Designing a minibinder for an Imm33-like domain protein

The starting design is a 91-residue helical minibinder that lays its third helix across an Imm33-like domain-containing protein from Flavobacteriales. All structures and binding outcomes here are computed, not measured.

Target sequence: MENQESGVLKRYIELQKLTCKKYNSDFTPIDEKFFIGISSNLELEPLNGLRHPKHGKMDGWYIWSGEWSDEDDFFKPLCLEHLIELKPEITKYLGLDIGFRFLTDKNGYEDVWFDENITELK

Starting binder: MRKKINMNKVSKEMFKIVKELIDKFIKENGGKTYSDHDKEILEKIYEKSEEELVKIILKKYPDADETERDMIETQAQHVVRVEKWKLHKKQ

A model of the two together, with the target as the first chain:
């Protein structure tokens, strides 16, 4: 059954497929009903993401700005819809396959790569 | 309208409990620390820890509705993943 939430998501799916093609990733769509890990502060530079395997209703994407932190509450689960509202500019990366990472900033810098270490833990 | 569950409070409680659960199950499987077990055993320990964590929290919130139970299950999945990162961040 197709997801019919909005035409905005359809536009992001096309951009996601293009991003996957650009970086030689399989297209692995995210379920809008799933949760992702989000740092409480997304206003720092750069924006980072990495994608672990899915587990339950947690997709595996983790998104943060600035420096990674090991603090217990650095990341919190958030639904995909809320992330799209907060940071629509990174939605194009969210179709990248498990194991992919991205780093981007407001000046247009973009780095996308595969990290095999991410795929070793669920 | 009844009170909503404070998920920030639940999260802090989960992190305390999960550390104890993982340590308990490592010892029950004959180890002293996570590095005493191979990957397959560790994944079973983490799965059991997640299941037990959810049970413990839901006992504290017997009036949780379906949405709140779903949120608790999702939070537990996240909490266990964060603990796995902390344990495995250096090879």
């Amino acid at each position: 059954m197709e997801n019919q939430e909005s035409g905005v998501l359809k536009r992001y799916i096309e951009l996601q497929k293009l991003t996957c093609k650009k970086y030689n990733s399989d297209f692995t769509p995210i379920d809008e009903k799933f949760f992702i890990g989000i740092s409480s502060n997304l206003e720092l530079e750069p924006l980072n993401g990495l994608r672990h395997p899915k587990h339950g209703k947690m997709d595996g994407w983790y998104i943060w700005s600035g420096e990674w932190s090991d603090e217990d509450d650095f990341f919190k689960p958030l639904c995909l819809e809320h992330l799209i509202e907060l940071k629509p500019e990174i939605t194009k990366y969210l179709g990248l396959d498990i194991g992919f990472r991205f780093l981007t900033d407001k000046n247009g810098y973009e780095d996308v790569w595969f990290d095999e270490n991410i795929t070793e833990l669920k | 309208m009844r009170k909503k569950i404070n998920m920030n409070k639940v999260s802090k409680e989960m992190f305390k409990i999960v550390k104890e659960l993982i340590d308990k199950f490592i010892k029950e499987n004959g180890g002293k620390t996570y590095s005493d077990h191979d990957k397959e055993i560790l994944e079973k320990i983490y799965e059991k820890s997640e299941e037990e964590l959810v049970k413990i929290i839901l006992k504290k919130y017997p009036d949780a509705d379906e949405t709140e139970r779903d949120m608790i299950e999702t939070q537990a999945q996240h909490v266990v993943r964060v603990e796995k990162w902390k344990l495995h961040k250096k090879q």

Along that helix, T74, H78, R81 and W85 cover a patch formed by the target's F35, H52, M58, Y62, W68, F75 and P77. The first helix meets the target's D72, D73 and K76, and the second reaches its H55.

The first design is T74V+H88Y. The binder's T74 rests on the target's F35 and M58, and H88 on its L121. Upon these changes, the complex is predicted to form more readily, and this becomes the running best. V74 adds the target's P77, while Y88 keeps L121. Replacing a hydroxyl with a methyl plausibly suits this nonpolar patch, though either change could be responsible.

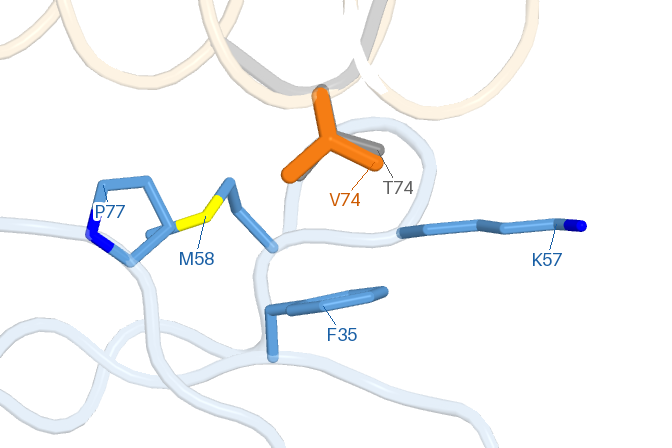
T74V beside the target's F35, K57, M58 and P77, with the old side chain gray, the new one orange and target residues blue. In every panel, a dashed line is a polar contact in that particular model; the description keeps to bonds found in a majority of the models.

In F15I+Y88K, the binder's F15 starts against the target's D72, and Y88 against its L121. The pair greatly reduces predicted binding. Both contacts survive and K88 gains a salt bridge to the target's E120, but the binder's R81 loses the target's H52 and L121. The new charge pair apparently cannot make up for removing the aromatic rings.

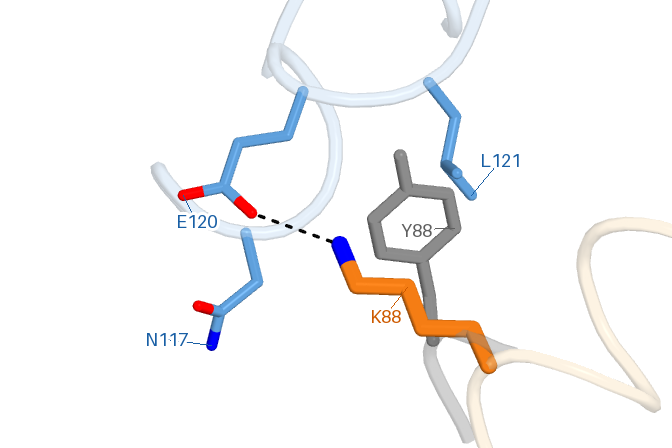
Y88K with the target's N117, E120 and L121.

E43Q+Y88F alters the binder's E43, which has no steady contact, and Y88, its neighbor to target L121. The model puts this design on par with the running best. Q43 grazes the target's K122 and F88 keeps L121, suggesting that the tyrosine hydroxyl is dispensable.

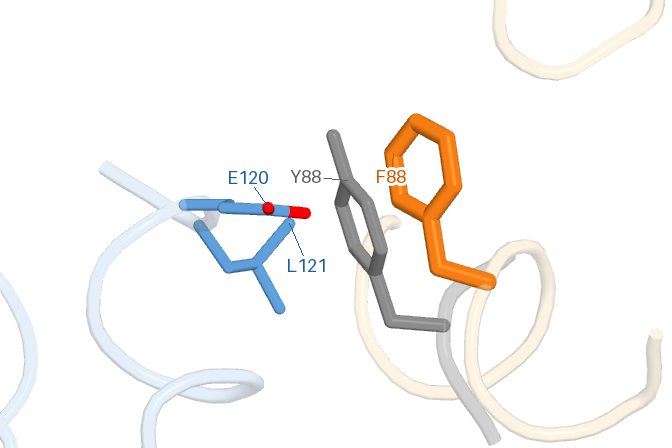
Y88F with the target's E120 and L121.

Next comes D70A+R81N. The binder's D70 brushes the target's K57, while R81 lies against its H52 and Y62 and hydrogen-bonds to the backbone of its P53 and L121. The predicted hold loosens sharply. A70 makes no lasting contact, and N81 touches the target's H55 and bonds to Y62. Asparagine seems too short to fill arginine's place.

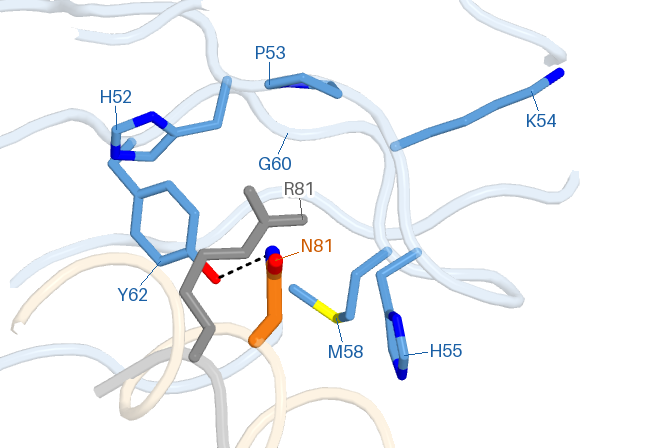
R81N among the target's H52, P53, H55 and Y62.

K84Y+W85T replaces the binder's K84, which meets the target's L121 and K122, and W85, which bonds to its H52 and nestles among Y62, W68, F75 and L121. The complex is expected to form far less readily. No reliable arrangement emerges, so new contacts cannot be read. Losing the large indole is a likely cause, though K84Y may contribute.

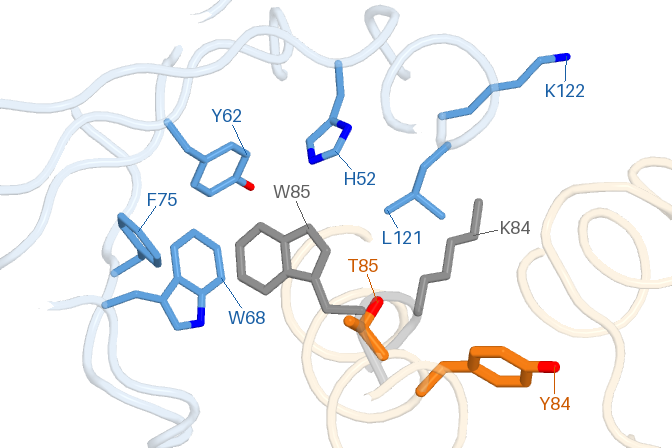
K84Y+W85T laid onto the earlier pose, with the target's H52, Y62, W68, F75, L121 and K122.

In D70E+Q77E, the binder's D70 initially skims the target's K57, and Q77 lies along its H55 and G56, bonding to the K57 backbone. These changes reduce predicted binding. The binder shifts, bringing E77 against the target's W113 and near its like-charged D115, and E70 faintly to N117 and K122. The original site may favor a neutral residue at 77.

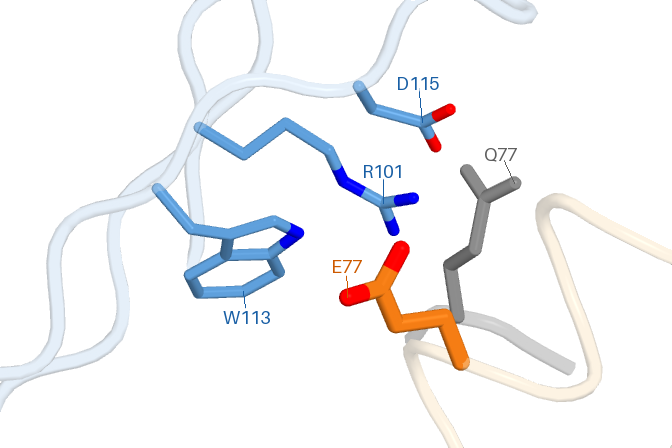
Q77E with the target's R101, W113 and D115, the old binder laid onto the new pose.

E50T+R81N changes the binder's E50, which lies against and bonds to the target's H55, and R81, seated on its H52 and Y62. This design is predicted to be much looser than the running best. T50 still bonds to H55, but N81 has only a bond to Y62, and the binder moves. Shortening residue 81 is again the suspect.

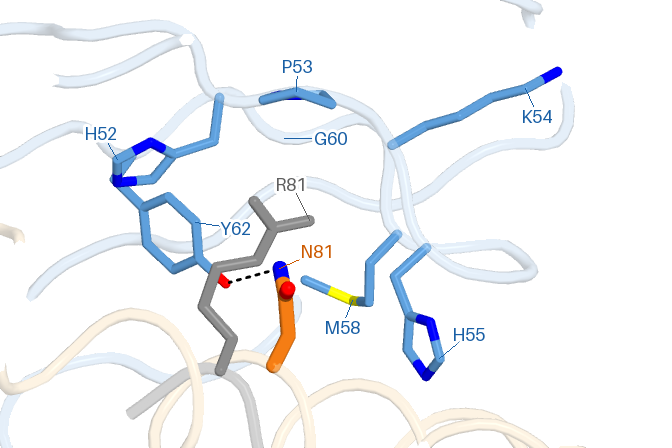
R81N with the target's H52, H55, M58 and Y62.

Q77Y+R81H puts rings in place of the binder's Q77 and R81, both of which bond to target backbone. The modelled hold loosens greatly. Y77 touches the target's H55 and M58, and H81 keeps H52 and Y62, but the backbone bonds disappear. These stiffer side chains may fit the site poorly.

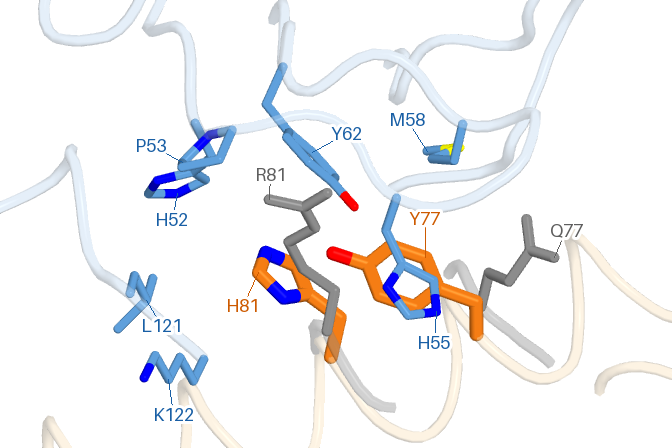
Q77Y+R81H with the target's H52, H55, M58 and Y62.

F15V+Y88S shrinks the binder residues that touch the target's D72 and L121. The complex is predicted to form much less readily. Both contacts persist, yet the binder's R81 loses the target's H52 and L121, as with F15I+Y88K. Bulk at 15, 88 or both may steady the neighboring interface.

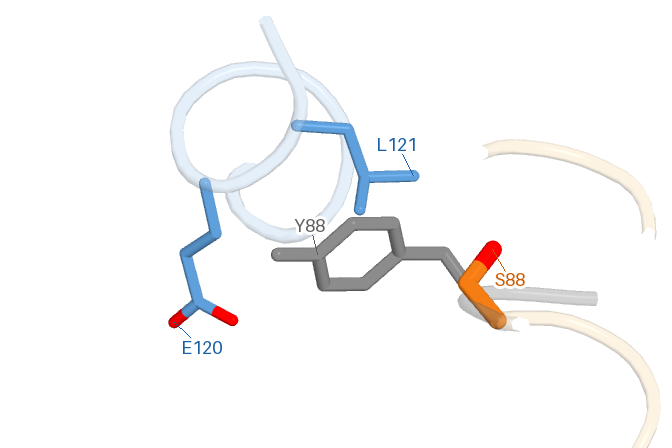
Y88S with the target's E120 and L121.

In K19W+K90I, the binder's K19 starts in a salt bridge with the target's D72, while K90 has no stable partner. The pair strongly reduces predicted binding. Neither replacement engages the target, and the binder's R81 and K84 lose backbone bonds. The contacts do not show which change causes this.

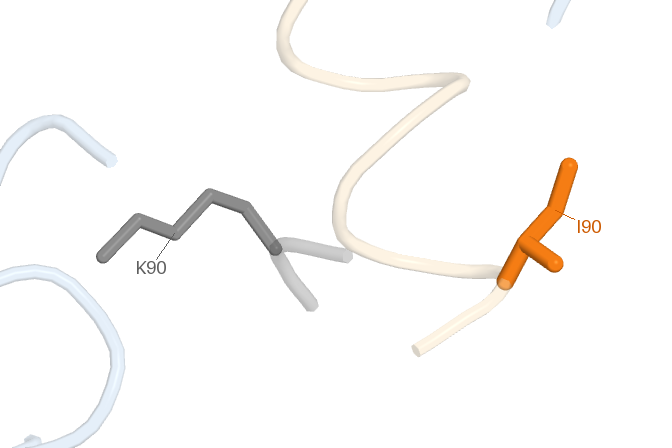
K90I, the old binder laid onto the new pose, with no target residue close enough to draw.

K19Y+H78I replaces the same lysine and the binder's H78, which sits among the target's M58, Y62, F75 and P77 and bonds to Y62 and the F75 backbone. Predicted binding matches the running best. Y19 loses the salt bridge, while I78 keeps histidine's neighbors and adds the target's K76. Nonpolar packing apparently substitutes for hydrogen bonds here, perhaps masking a cost at 19.

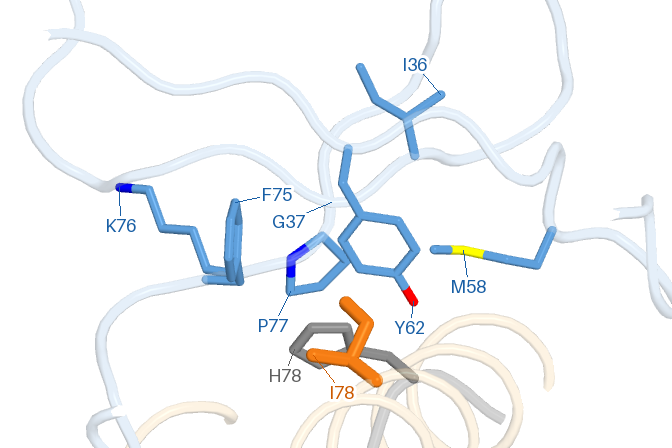
H78I with the target's M58, Y62, F75, K76 and P77.

N8E+E83K alters the binder's N8, bonded to the target's K76, and E83, close to its like-charged D72. The predicted hold loosens. Neither new residue finds a steady partner, and the binder's K19 loses its salt bridge. Any relief from repulsion seems outweighed by lost bonds.

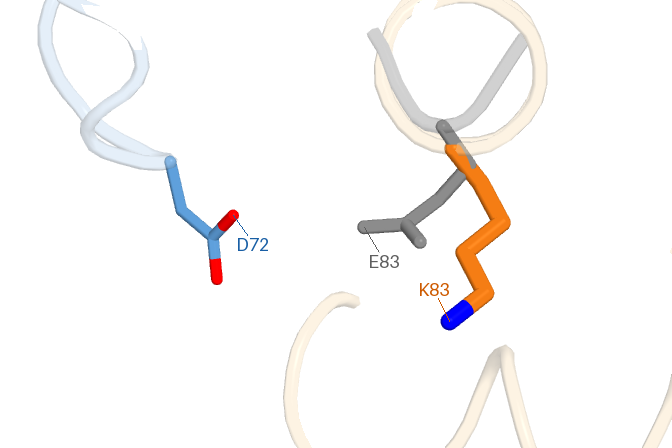
E83K near the target's D72.

H78V+K90R changes the binder's H78, bonded within the patch around the target's Y62 and F75, and the unengaged K90. The complex is predicted to form more readily, making this the running best. V78 fits against the target's M58, F75 and P77, and the binder's Q77 gains M58. R90 has no steady contact, so valine's compact nonpolar shape is the likelier explanation, though it is not tested alone.

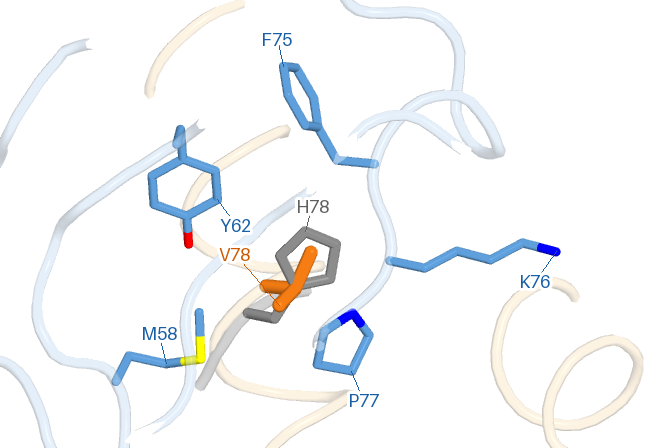
H78V with the target's M58, Y62, F75, K76 and P77.

In E43A+V74S, the binder's E43 initially brushes the target's E120, L121 and K122, and V74 touches its F35, K57 and P77. The pair leaves predicted binding about the same. A43 makes no regular contact, while S74 keeps F35 and P77. Position 74 evidently tolerates a small polar residue, which cautions against crediting valine alone for the first gain.

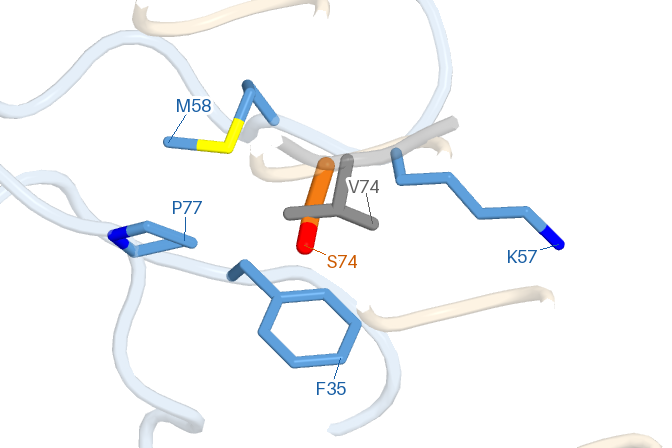
V74S with the target's F35, K57, M58 and P77.

F15M+R81N replaces the binder's F15, against the target's D72, and R81, which covers its H52 and Y62 and now bonds to the backbone of L121 and K122. The design is predicted to be far looser than the running best. The model finds no dependable placement. Both positions have featured in earlier large losses, so either could be responsible.

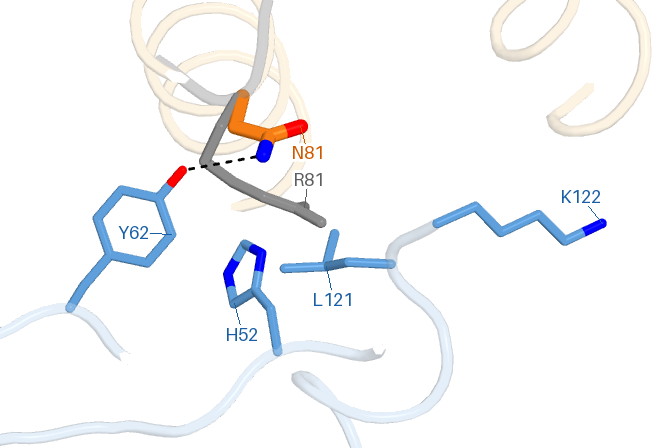
R81N with the target's H52, Y62, L121 and K122.

V78H+Y88S changes the binder's V78, against the target's M58, F75 and P77, and Y88, against its L121. The expected hold loosens. H78 recovers its hydrogen bonds, but S88 lets go of L121. Restoring those bonds is not enough, consistent with a preference for nonpolar packing at these positions.

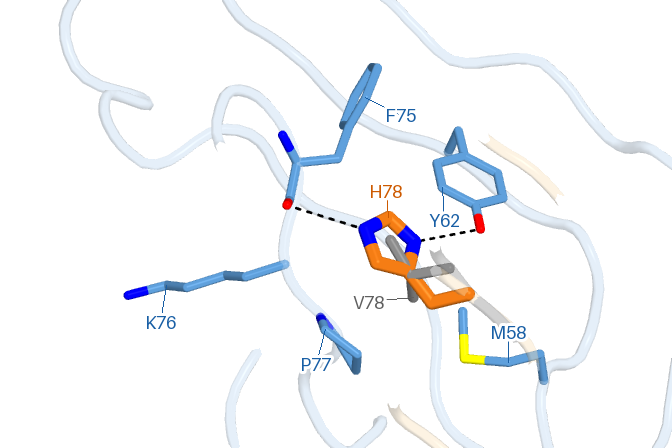
V78H with the target's M58, Y62, F75, K76 and P77.

In K86M+Y88I, the binder's K86 starts against the target's D70 and salt-bridged to its D72, with Y88 on its L121. The complex is predicted to form about as readily. M86 keeps only the D70 contact, and I88 has no steady partner. Neither the bridge nor a ring at 88 appears essential, and the contacts do not explain isoleucine's tolerance.

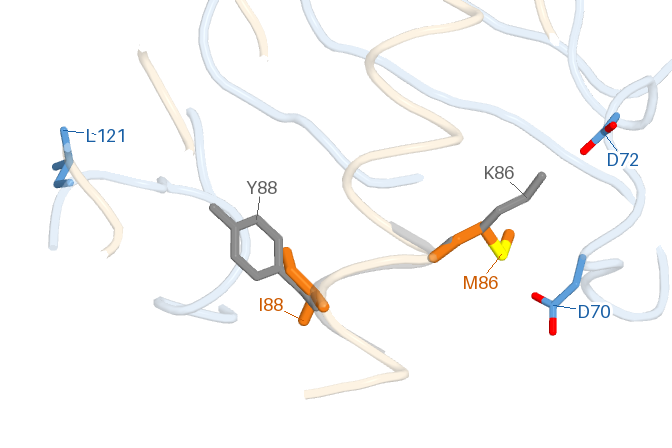
K86M+Y88I with the target's D70, D72 and L121.

K12F+R81S alters the binder's K12, which grazes the target's D73, and R81, spanning its H52, Y62 and C-terminal backbone. The pair greatly reduces predicted binding. F12 remains marginal, and S81 only skims the target's H55 and Y62, probably leaving arginine's space unfilled.

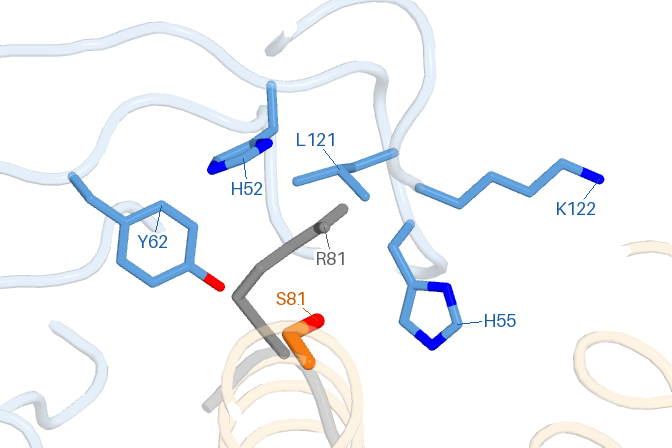
R81S with the target's H52, H55, Y62, L121 and K122.

Q75W+R81L replaces the binder's Q75, which touches the target's P77, and the same arginine. The model rates it level with the running best. W75 covers the target's K76 and P77, while L81 keeps H52 and Y62 without backbone bonds. Leucine's nonpolar bulk may do much of arginine's job, or tryptophan may offset a loss.

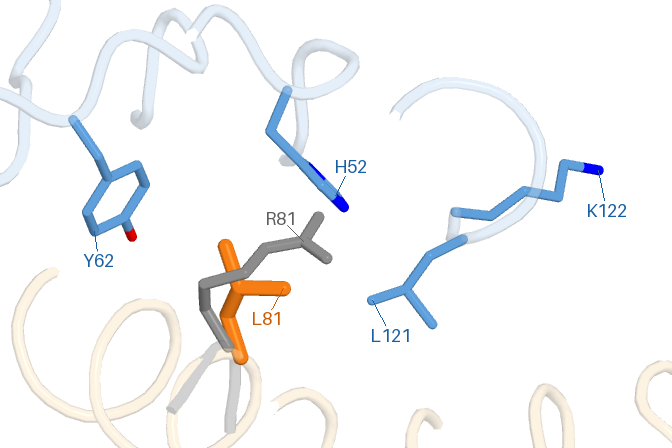
R81L with the target's H52, Y62, L121 and K122.

The best design overall carries T74V+H78V+H88Y+K90R. It has a confidently modelled interface and is predicted to bind far better than the start.

Final binder: MRKKINMNKVSKEMFKIVKELIDKFIKENGGKTYSDHDKEILEKIYEKSEEELVKIILKKYPDADETERDMIEVQAQVVVRVEKWKLYKRQ

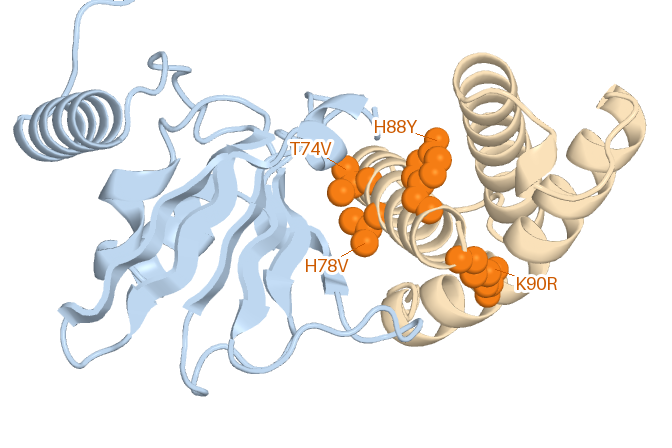
The final complex, with the target pale blue, the binder pale orange and side chains differing from the start as orange spheres.

The predictions favor a binder whose third helix carries the interface. It should have a small residue at 74 by the target's F35 and P77, a compact nonpolar one at 78 by its M58 and F75, and tryptophan at 85 among its H52, Y62, W68 and F75. They favor arginine at 81, with leucine tolerated alongside W75, and glutamine at 77 by the target's K57 backbone. Position 88, near the target's L121, accepts tyrosine, phenylalanine or isoleucine, and phenylalanine is the safest choice at 15.

Since every change came paired, the cautions are inferences: avoid asparagine, serine or histidine at 81, serine or lysine at 88, and shrinking W85. In these models, keeping the central patch well filled counts for more than adding a hydrogen bond or salt bridge.